The target is a DNA-binding HxlR family transcriptional regulator from Actinomycetes.

Target sequence: MSDYEKVCLIRGDQGRAIRALLDRVADKWSLLVIATLHDTRLRFTDLQRTVPGISQRMLTRTLGHLAEDGLVTRTSYPEVPPRVEYELTPKARTLLPHAIALADWAVQNIDSAASEPRDEDHGVRGTARRDDA

Starting antibody Fv, with heavy (HC) and light (LC) chains each numbered sequentially: VH: QVQLVQSGAEVKKPGASVKVSCKAFGYIFTDVWMHWVRQAPGQGLEWVGWIDVVIGHTNYAQKFQGRVTMTRDTSISTAYMELSRLRSDDTAVYYCARLNILKLKLDIWGQGTMVTVSS VL: DIQMTQSPSSVSASVGDRVTIACRASESITAYLNWYQQRPGKAPQLLIYAASLLHSGVPSRFSGSGSGTDFTLTINSLQPEDFATYYCQQWRRSPWTFGGGTKLEIK

Structure prediction before any mutation:
């Protein structure tokens, strides 16, 4: 069964969940946030500072979607003022290698058509602002 | 061309500190994180830690916690690793390597800095 | 800590041979595994990331496979320039740990 046929045959609640996860993989800000949190947990303001170009409104929306999809956990610590941190769930950690493989496939297929050097693969955090893609 | 250039070899006595620098060329320094990895003579690779060069957050291997400090100066595109209370078993080549964050791979490595700790 | 065990520790082979290097993780790391080549006196160079993806500029005779705890680096049709030490490395969680290395000697 081809990968296309598998996607087309999935309907109902399972199909909706699969499409939601695929939307996160295709979403620029969601990928950047997931990658940034791969080996750490961060407060909102730290996450906004280290993900270049993301607005407060967009980061709020992105974290909301990721939490809704079970990809990010928000933890509030009872301090004064309260400390709130974000980290990847185990589910998101199992997803990350697959997201990398899909992005790599896309770059290889776009680069061969555009004749761009493959050695221009960079971290997306700062190059995302320069790449605009 | 993208490269990382490290400071020169150091010879230190036990109990001293060493600070190794790693200067980046050919890319925007704040686009990626920096990792540090060491290799004792004739031995394998050992991870020391990483620094998020944008915000200065760090993550160190437990065996170095309390002795290692990683910093950066974004104005000169340079990362630093300082190791204190040196012991003879800290003798190693110390490498910096940048992390391609989206692919989670250490794709560019510095040439290495030999640190020798001898009494 | 996630321990990475490589085998064999060394191997001698002839040009043209097929060589296989194994790497085992002490717990599942999914596909959070990279492979590096280190030639004598040089810094490590990335070969494979995410278990099976070839880094830019790496010859197609190199391939990686595996998932979970058991991983393999394969070199088809060994060339003289492949004389080096090979390391696997997990990035599933801190500390990022390397295998002990496999030294490949060309006969």

Every structure and outcome here is a prediction, and none rests on a measured affinity.

Round 1 makes LC R92L, and the modelled interface improves. In CDR-L3, Arg92 lies against target Arg93, placing like charges together. Leucine only grazes target His38, so the gain probably comes from relieving that repulsion. LC Trp96 also settles against target His38 and Asp39, while HC Asn59 loses its hydrogen bond to Asp39. This variant becomes the baseline.

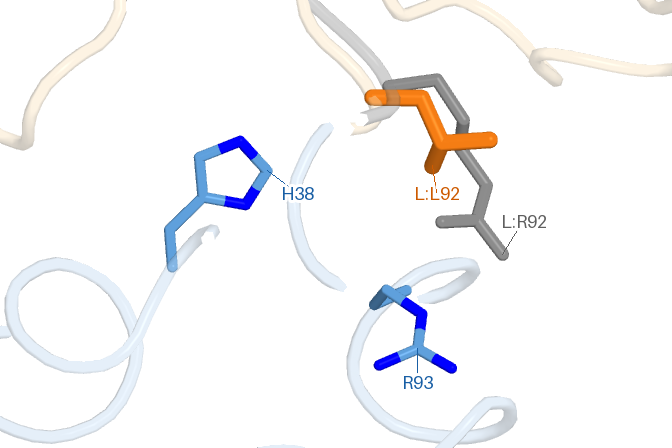
LC R92L beside target His38 and Arg93, with the old side chain gray, the new one orange and target residues blue. Each close-up shows one of several predicted models, with close polar atoms joined by dashes; some don't hold up in repeat predictions, and the text doesn't count them.

Round 2 pairs LC T30I with LC W91N, and the modelled interface improves again. In CDR-L1, Thr30 barely reaches target Pro97, whereas the larger, nonpolar isoleucine rests on the helical residues Arg93 and Thr94. LC Asn91 gives up the tryptophan's packing on target His38 and Ile100 but keeps the backbone hydrogen bond to His38. The pose shifts, bringing HC Ile55 against target Thr50. Neither edit can be credited alone, and both carry forward.

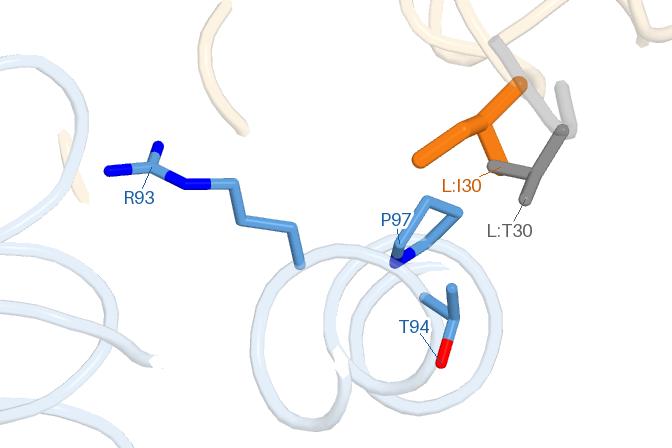
LC T30I with target Arg93, Thr94 and Pro97.

Round 3, LC S56D, leaves the modelled interface essentially unchanged. Neither serine nor aspartate makes a lasting target contact from this CDR-L2 position, so the added charge appears to have no partner. The baseline keeps serine.

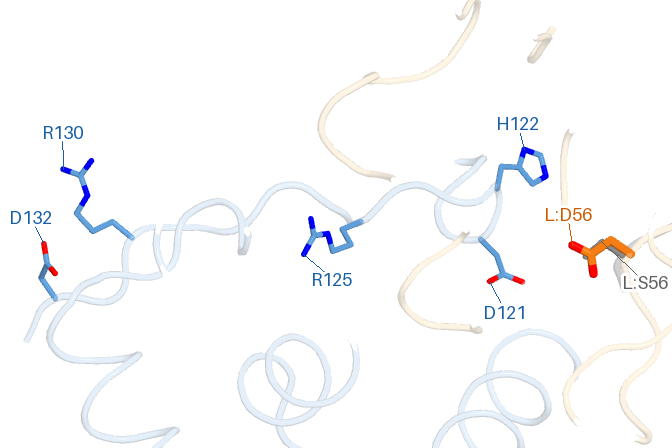
LC S56D with target Asp121, His122, Arg125, Arg130 and Asp132.

With HC R98F and LC A31K in round 4, the modelled interface deteriorates sharply. In the baseline, Arg98 of CDR-H3 brushes target His122 and Gly123, and LC Ala31 sits against target Pro97. A long, charged lysine may fit poorly there, but the variant has no reliable pose in which to check this. Both edits are dropped.

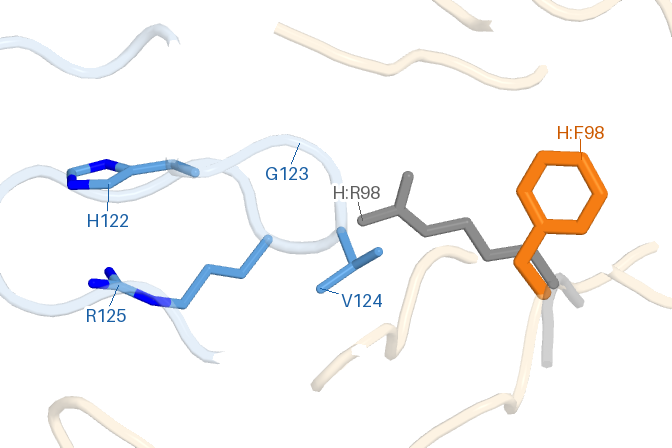
HC R98F, overlaid on the baseline pose, with target His122, Gly123, Val124 and Arg125.

Round 5 combines HC R98E and HC I101P, and the modelled interface deteriorates. Glu98 holds no steady contact. HC Ile101 lies on helical target residues Ala35 and Thr36, whereas proline only skims Ala35 and may also constrain CDR-H3. The pose shifts, and new packing of HC Asp31 on target Pro52 and HC Val54 on target Arg49 evidently does not compensate. The baseline stands.

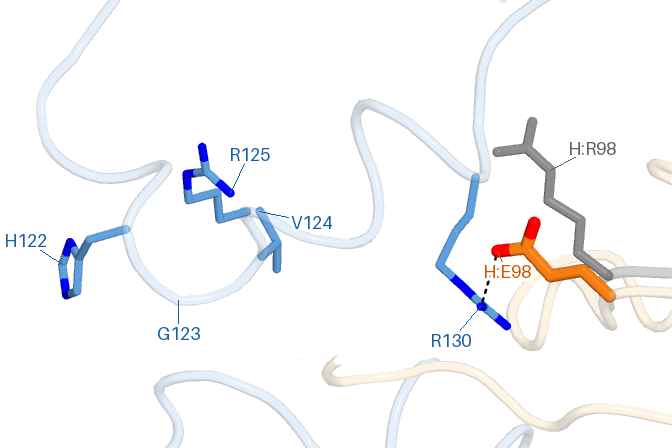
HC R98E with target His122 through Arg125, and Arg130.

Round 6 tries HC R98I with LC S94H, and the modelled interface deteriorates severely. In the baseline, LC Ser94 hydrogen-bonds to target Asp39 through both backbone and side chain, an arrangement that a bulky histidine could disrupt. HC Arg98 has little target contact but might support its own loop. The variant cannot be placed with confidence, so both explanations are tentative, and neither edit is kept.

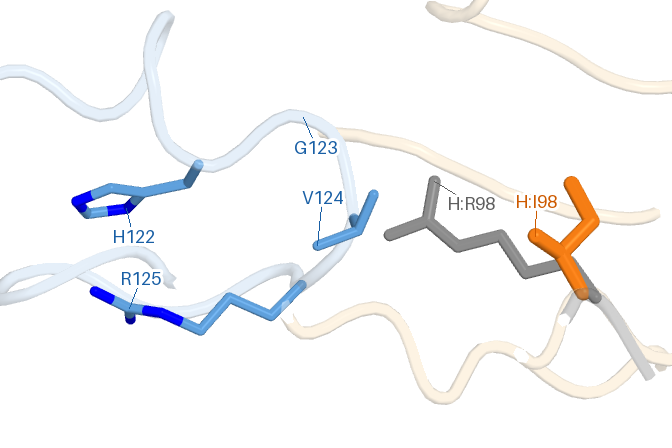
HC R98I, overlaid on the baseline pose, with target His122 through Arg125.

In round 7, HC I55T and HC N100P make the modelled interface deteriorate. Ile55 in CDR-H2 covers target Asp46, Arg49 and Thr50, which the smaller threonine hardly reaches. HC Asn100 has only glancing contact with target Val124 and Asp132, and proline has none that persists. As the pose moves, HC Trp33 meets target Thr50, but HC Trp50 loses its bond to target Asp39 and its packing on Thr40, and HC Ile101 loses its packing on target Ala35. The pair is discarded.

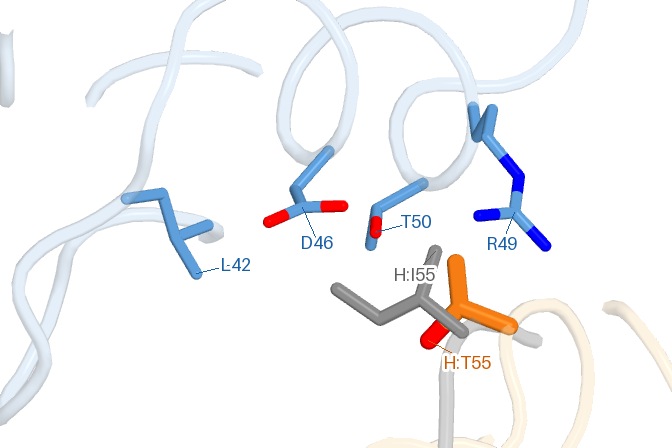
HC I55T with target Leu42, Asp46, Arg49 and Thr50.

Round 8 brings HC I55W and HC K105N, and the modelled interface deteriorates greatly. Tryptophan may be too large for the isoleucine's place on the helix, and neutral asparagine cannot reproduce the salt bridge from HC Lys105 to target Asp132. No dependable pose emerges to show which matters more. The baseline is retained.

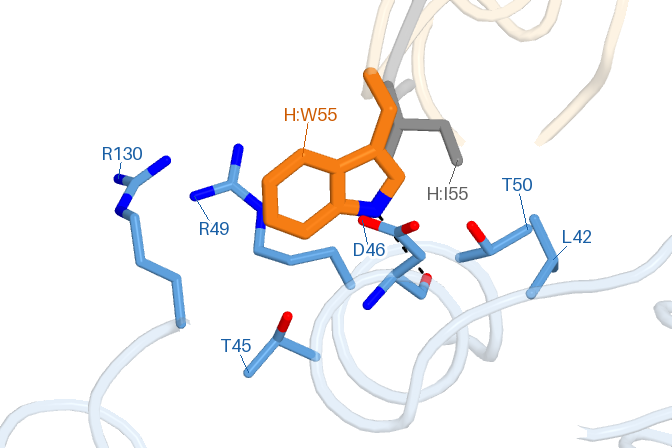
HC I55W with target Leu42, Thr45, Asp46, Arg49, Thr50 and Arg130.

Round 9 makes HC D52I and HC H57K in CDR-H2, and the modelled interface improves. Ile52 trades the aspartate's hydrogen bond to target Thr50 for light contact with Thr40, Leu42 and Thr50. HC His57 only brushes target Leu42 and Asp46, whereas the longer lysine donates hydrogen bonds to Thr40 and the backbone of Arg41 in a target loop. That reach may explain the gain, though the edits are not tested apart.

Elsewhere, HC Trp33 meets target Thr36, the backbone of HC Val54 bonds to target Arg49, and LC Ser56 meets target Asp132, while HC Ile55 loses its packing on target Thr50. Both edits enter the baseline.

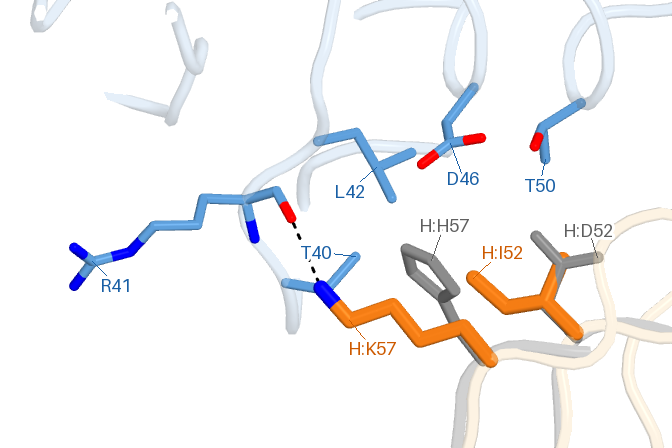
HC H57K and HC D52I with target Thr40, Arg41, Leu42, Asp46 and Thr50.

After HC L99T and LC L92E in round 10, the modelled interface holds about level. HC position 99 has no steady target contact in either form. LC Glu92 replaces the leucine's faint contacts with a salt bridge to target Arg93. In the shifted pose, HC Leu102 gains target Ala35 and Ile100, HC Ile101 loses target Ala35 and Thr36, and HC Trp33 moves from target Thr36 to Thr40. These changes may cancel, and neither edit is adopted.

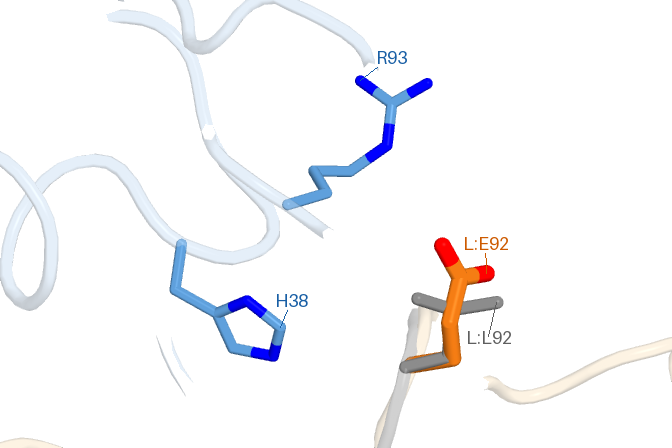
LC L92E with target His38 and Arg93.

Round 11, HC D31R with HC N100D, makes little difference to the modelled interface. Arginine at this CDR-H1 position rests on target Pro52 as aspartate does, suggesting a contact indifferent to charge. HC position 100 stays unengaged, and the baseline remains.

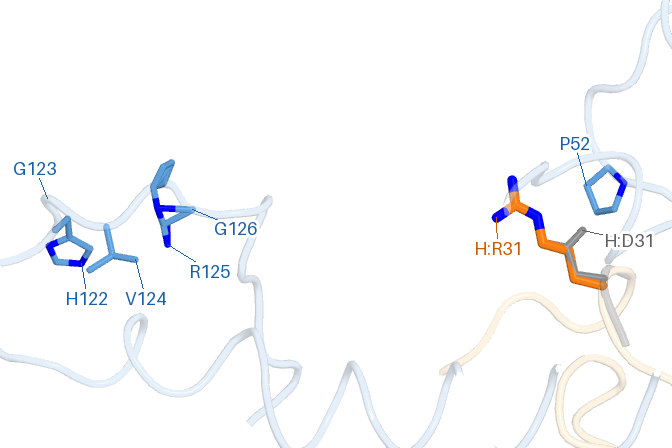
HC D31R with target Pro52 and His122 through Gly126.

Round 12 joins HC I101V to LC Y32I, and the modelled interface deteriorates. The shorter valine keeps target Ala35 but loses Thr36. LC Tyr32 spans target His38, Arg93, Leu96 and Pro97 and hydrogen-bonds to the Arg93 backbone. Isoleucine, lacking both ring and hydroxyl, retains only Leu96 and Pro97. LC Ile30 picks up target Pro97, and LC Ser56 leaves target Asp132. Either smaller side chain could be responsible, and both are dropped.

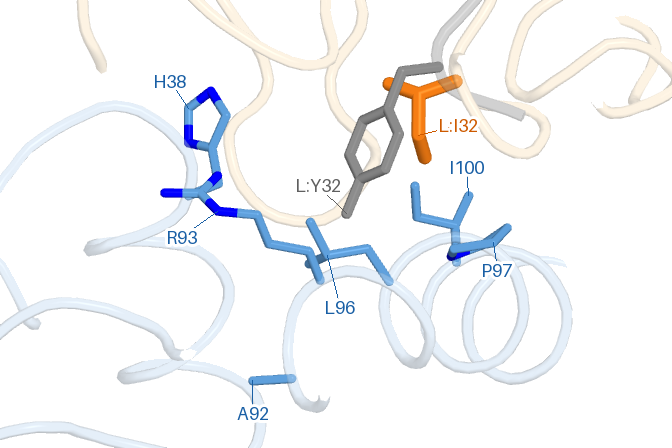
LC Y32I with target His38, Ala92, Arg93, Leu96, Pro97 and Ile100.

Under LC I30D and LC L53F in round 13, the modelled interface deteriorates. Asp30 scarcely touches target Arg93 and Thr94, giving up the isoleucine's packing without forming a salt bridge. In CDR-L2, Phe53 keeps the leucine's contact with target Ala101 and Asp104 but loses Ile100. The pose shifts, and LC Ser56 parts from target Asp132. Poorer packing along the helix is a plausible cause, and the baseline stands.

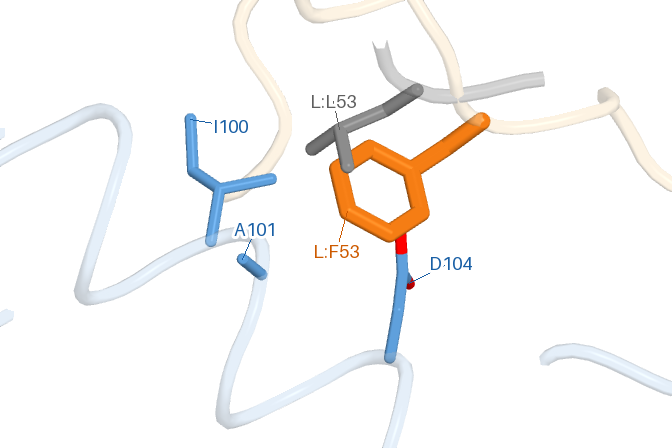
LC L53F with target Ile100, Ala101 and Asp104.

Round 14 repeats HC D31R, now with HC N100S, and the modelled interface is about the same. Arg31 again lies on target Pro52, and HC Ser100 finds no steady partner. The pose moves and LC Ser56 loses target Asp132 at no evident cost, which suggests that this contact is minor. The edits are not carried forward.

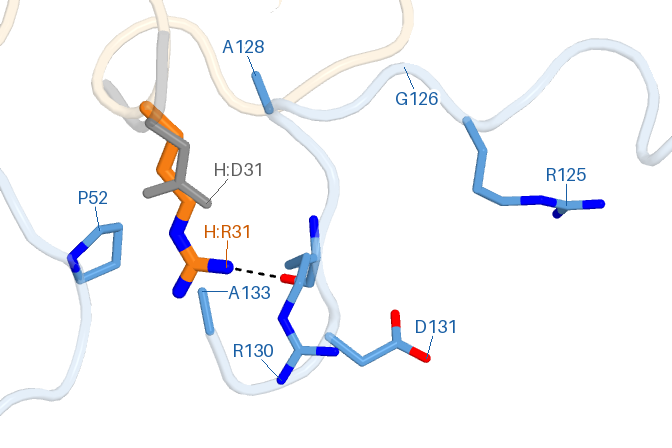
HC D31R with target Pro52, Arg125, Gly126, Ala128, Arg130, Asp131 and Ala133.

Round 15 applies HC V54Y and HC K57E, and the modelled interface deteriorates. Tyr54 leans on target Arg49 but lacks the valine's backbone bond to that residue and its packing on Thr50. HC Glu57 cannot donate the lysine's hydrogen bonds to target Thr40 and Arg41, and it puts negative charge near target Asp46. The pose shifts, with LC Ser56 leaving target Asp132. Lost bonds and repulsion could both contribute, and the pair is set aside.

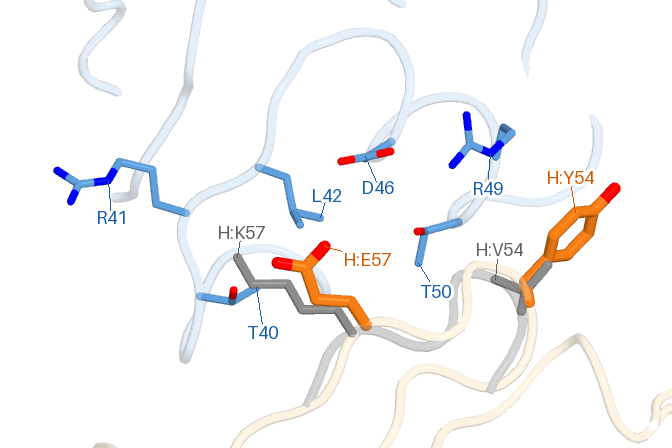
HC K57E and HC V54Y with target Thr40, Arg41, Leu42, Asp46, Arg49 and Thr50.

In round 16, LC S94D alone makes the modelled interface deteriorate. The serine's hydrogen bonds to target Asp39 give way to neighbouring carboxylates, which probably repel. The pose changes, and LC Ser56 again loses target Asp132. Serine stays at LC position 94.

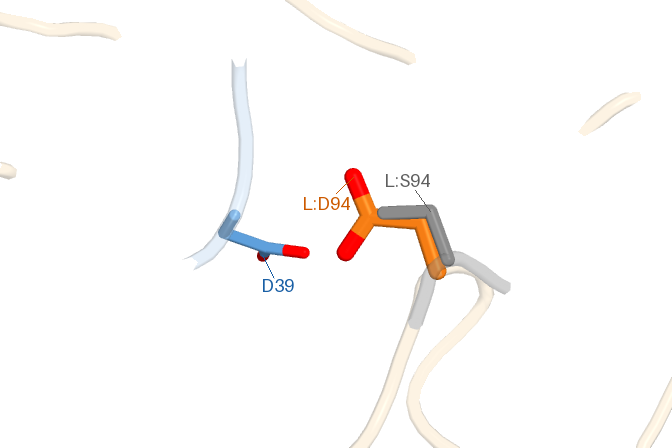
LC S94D with target Asp39.

The best design overall is the round 9 baseline, carrying LC T30I, W91N and R92L with HC D52I and H57K. Its modelled interface is confidently predicted and ranks far above that of the start.

Final sequence: VH: QVQLVQSGAEVKKPGASVKVSCKAFGYIFTDVWMHWVRQAPGQGLEWVGWIIVVIGKTNYAQKFQGRVTMTRDTSISTAYMELSRLRSDDTAVYYCARLNILKLKLDIWGQGTMVTVSS VL: DIQMTQSPSSVSASVGDRVTIACRASESIIAYLNWYQQRPGKAPQLLIYAASLLHSGVPSRFSGSGSGTDFTLTINSLQPEDFATYYCQQNLRSPWTFGGGTKLEIK

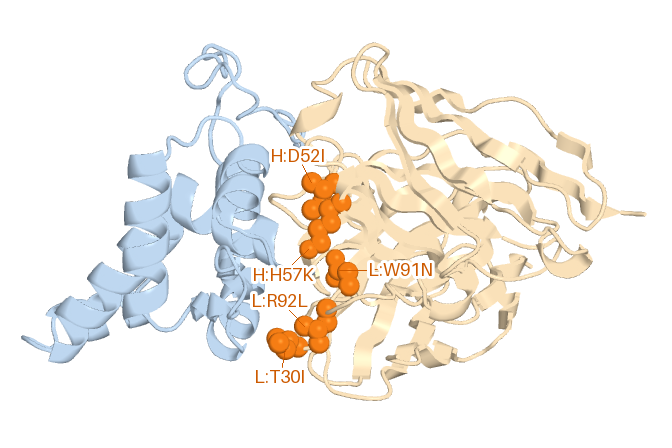
The whole final complex, with the target pale blue, the binder pale orange and side chains that differ from the start as orange spheres.

The predictions favor a binder that offers hydrogen-bond donors to the target loop from Asp39 to Arg41. HC Trp50, LC Ser94 and LC Trp96 serve target Asp39, and HC Lys57 reaches target Thr40 and Arg41. On the helices, the preference is for nonpolar packing: HC Ile101 on target Ala35 and Thr36, and HC Val54 and Ile55 around target Asp46, Arg49 and Thr50. LC Ile30, Ala31 and Leu53, with HC Leu104, cover the target stretch from Arg93 to Asp104, where LC Tyr32 and Tyr49 supply both rings and hydrogen bonds.

The predictions disfavor like charges, most clearly an acid at LC 94 beside target Asp39 or arginine at LC 92 beside target Arg93, and probably an acid at HC 57 too. Paired edits also caution, less directly, against resizing HC Ile55, shrinking LC Tyr32 or HC Ile101, adding proline to CDR-H3 and replacing HC Arg98. HC 31 and LC 56 appear to tolerate a change of charge.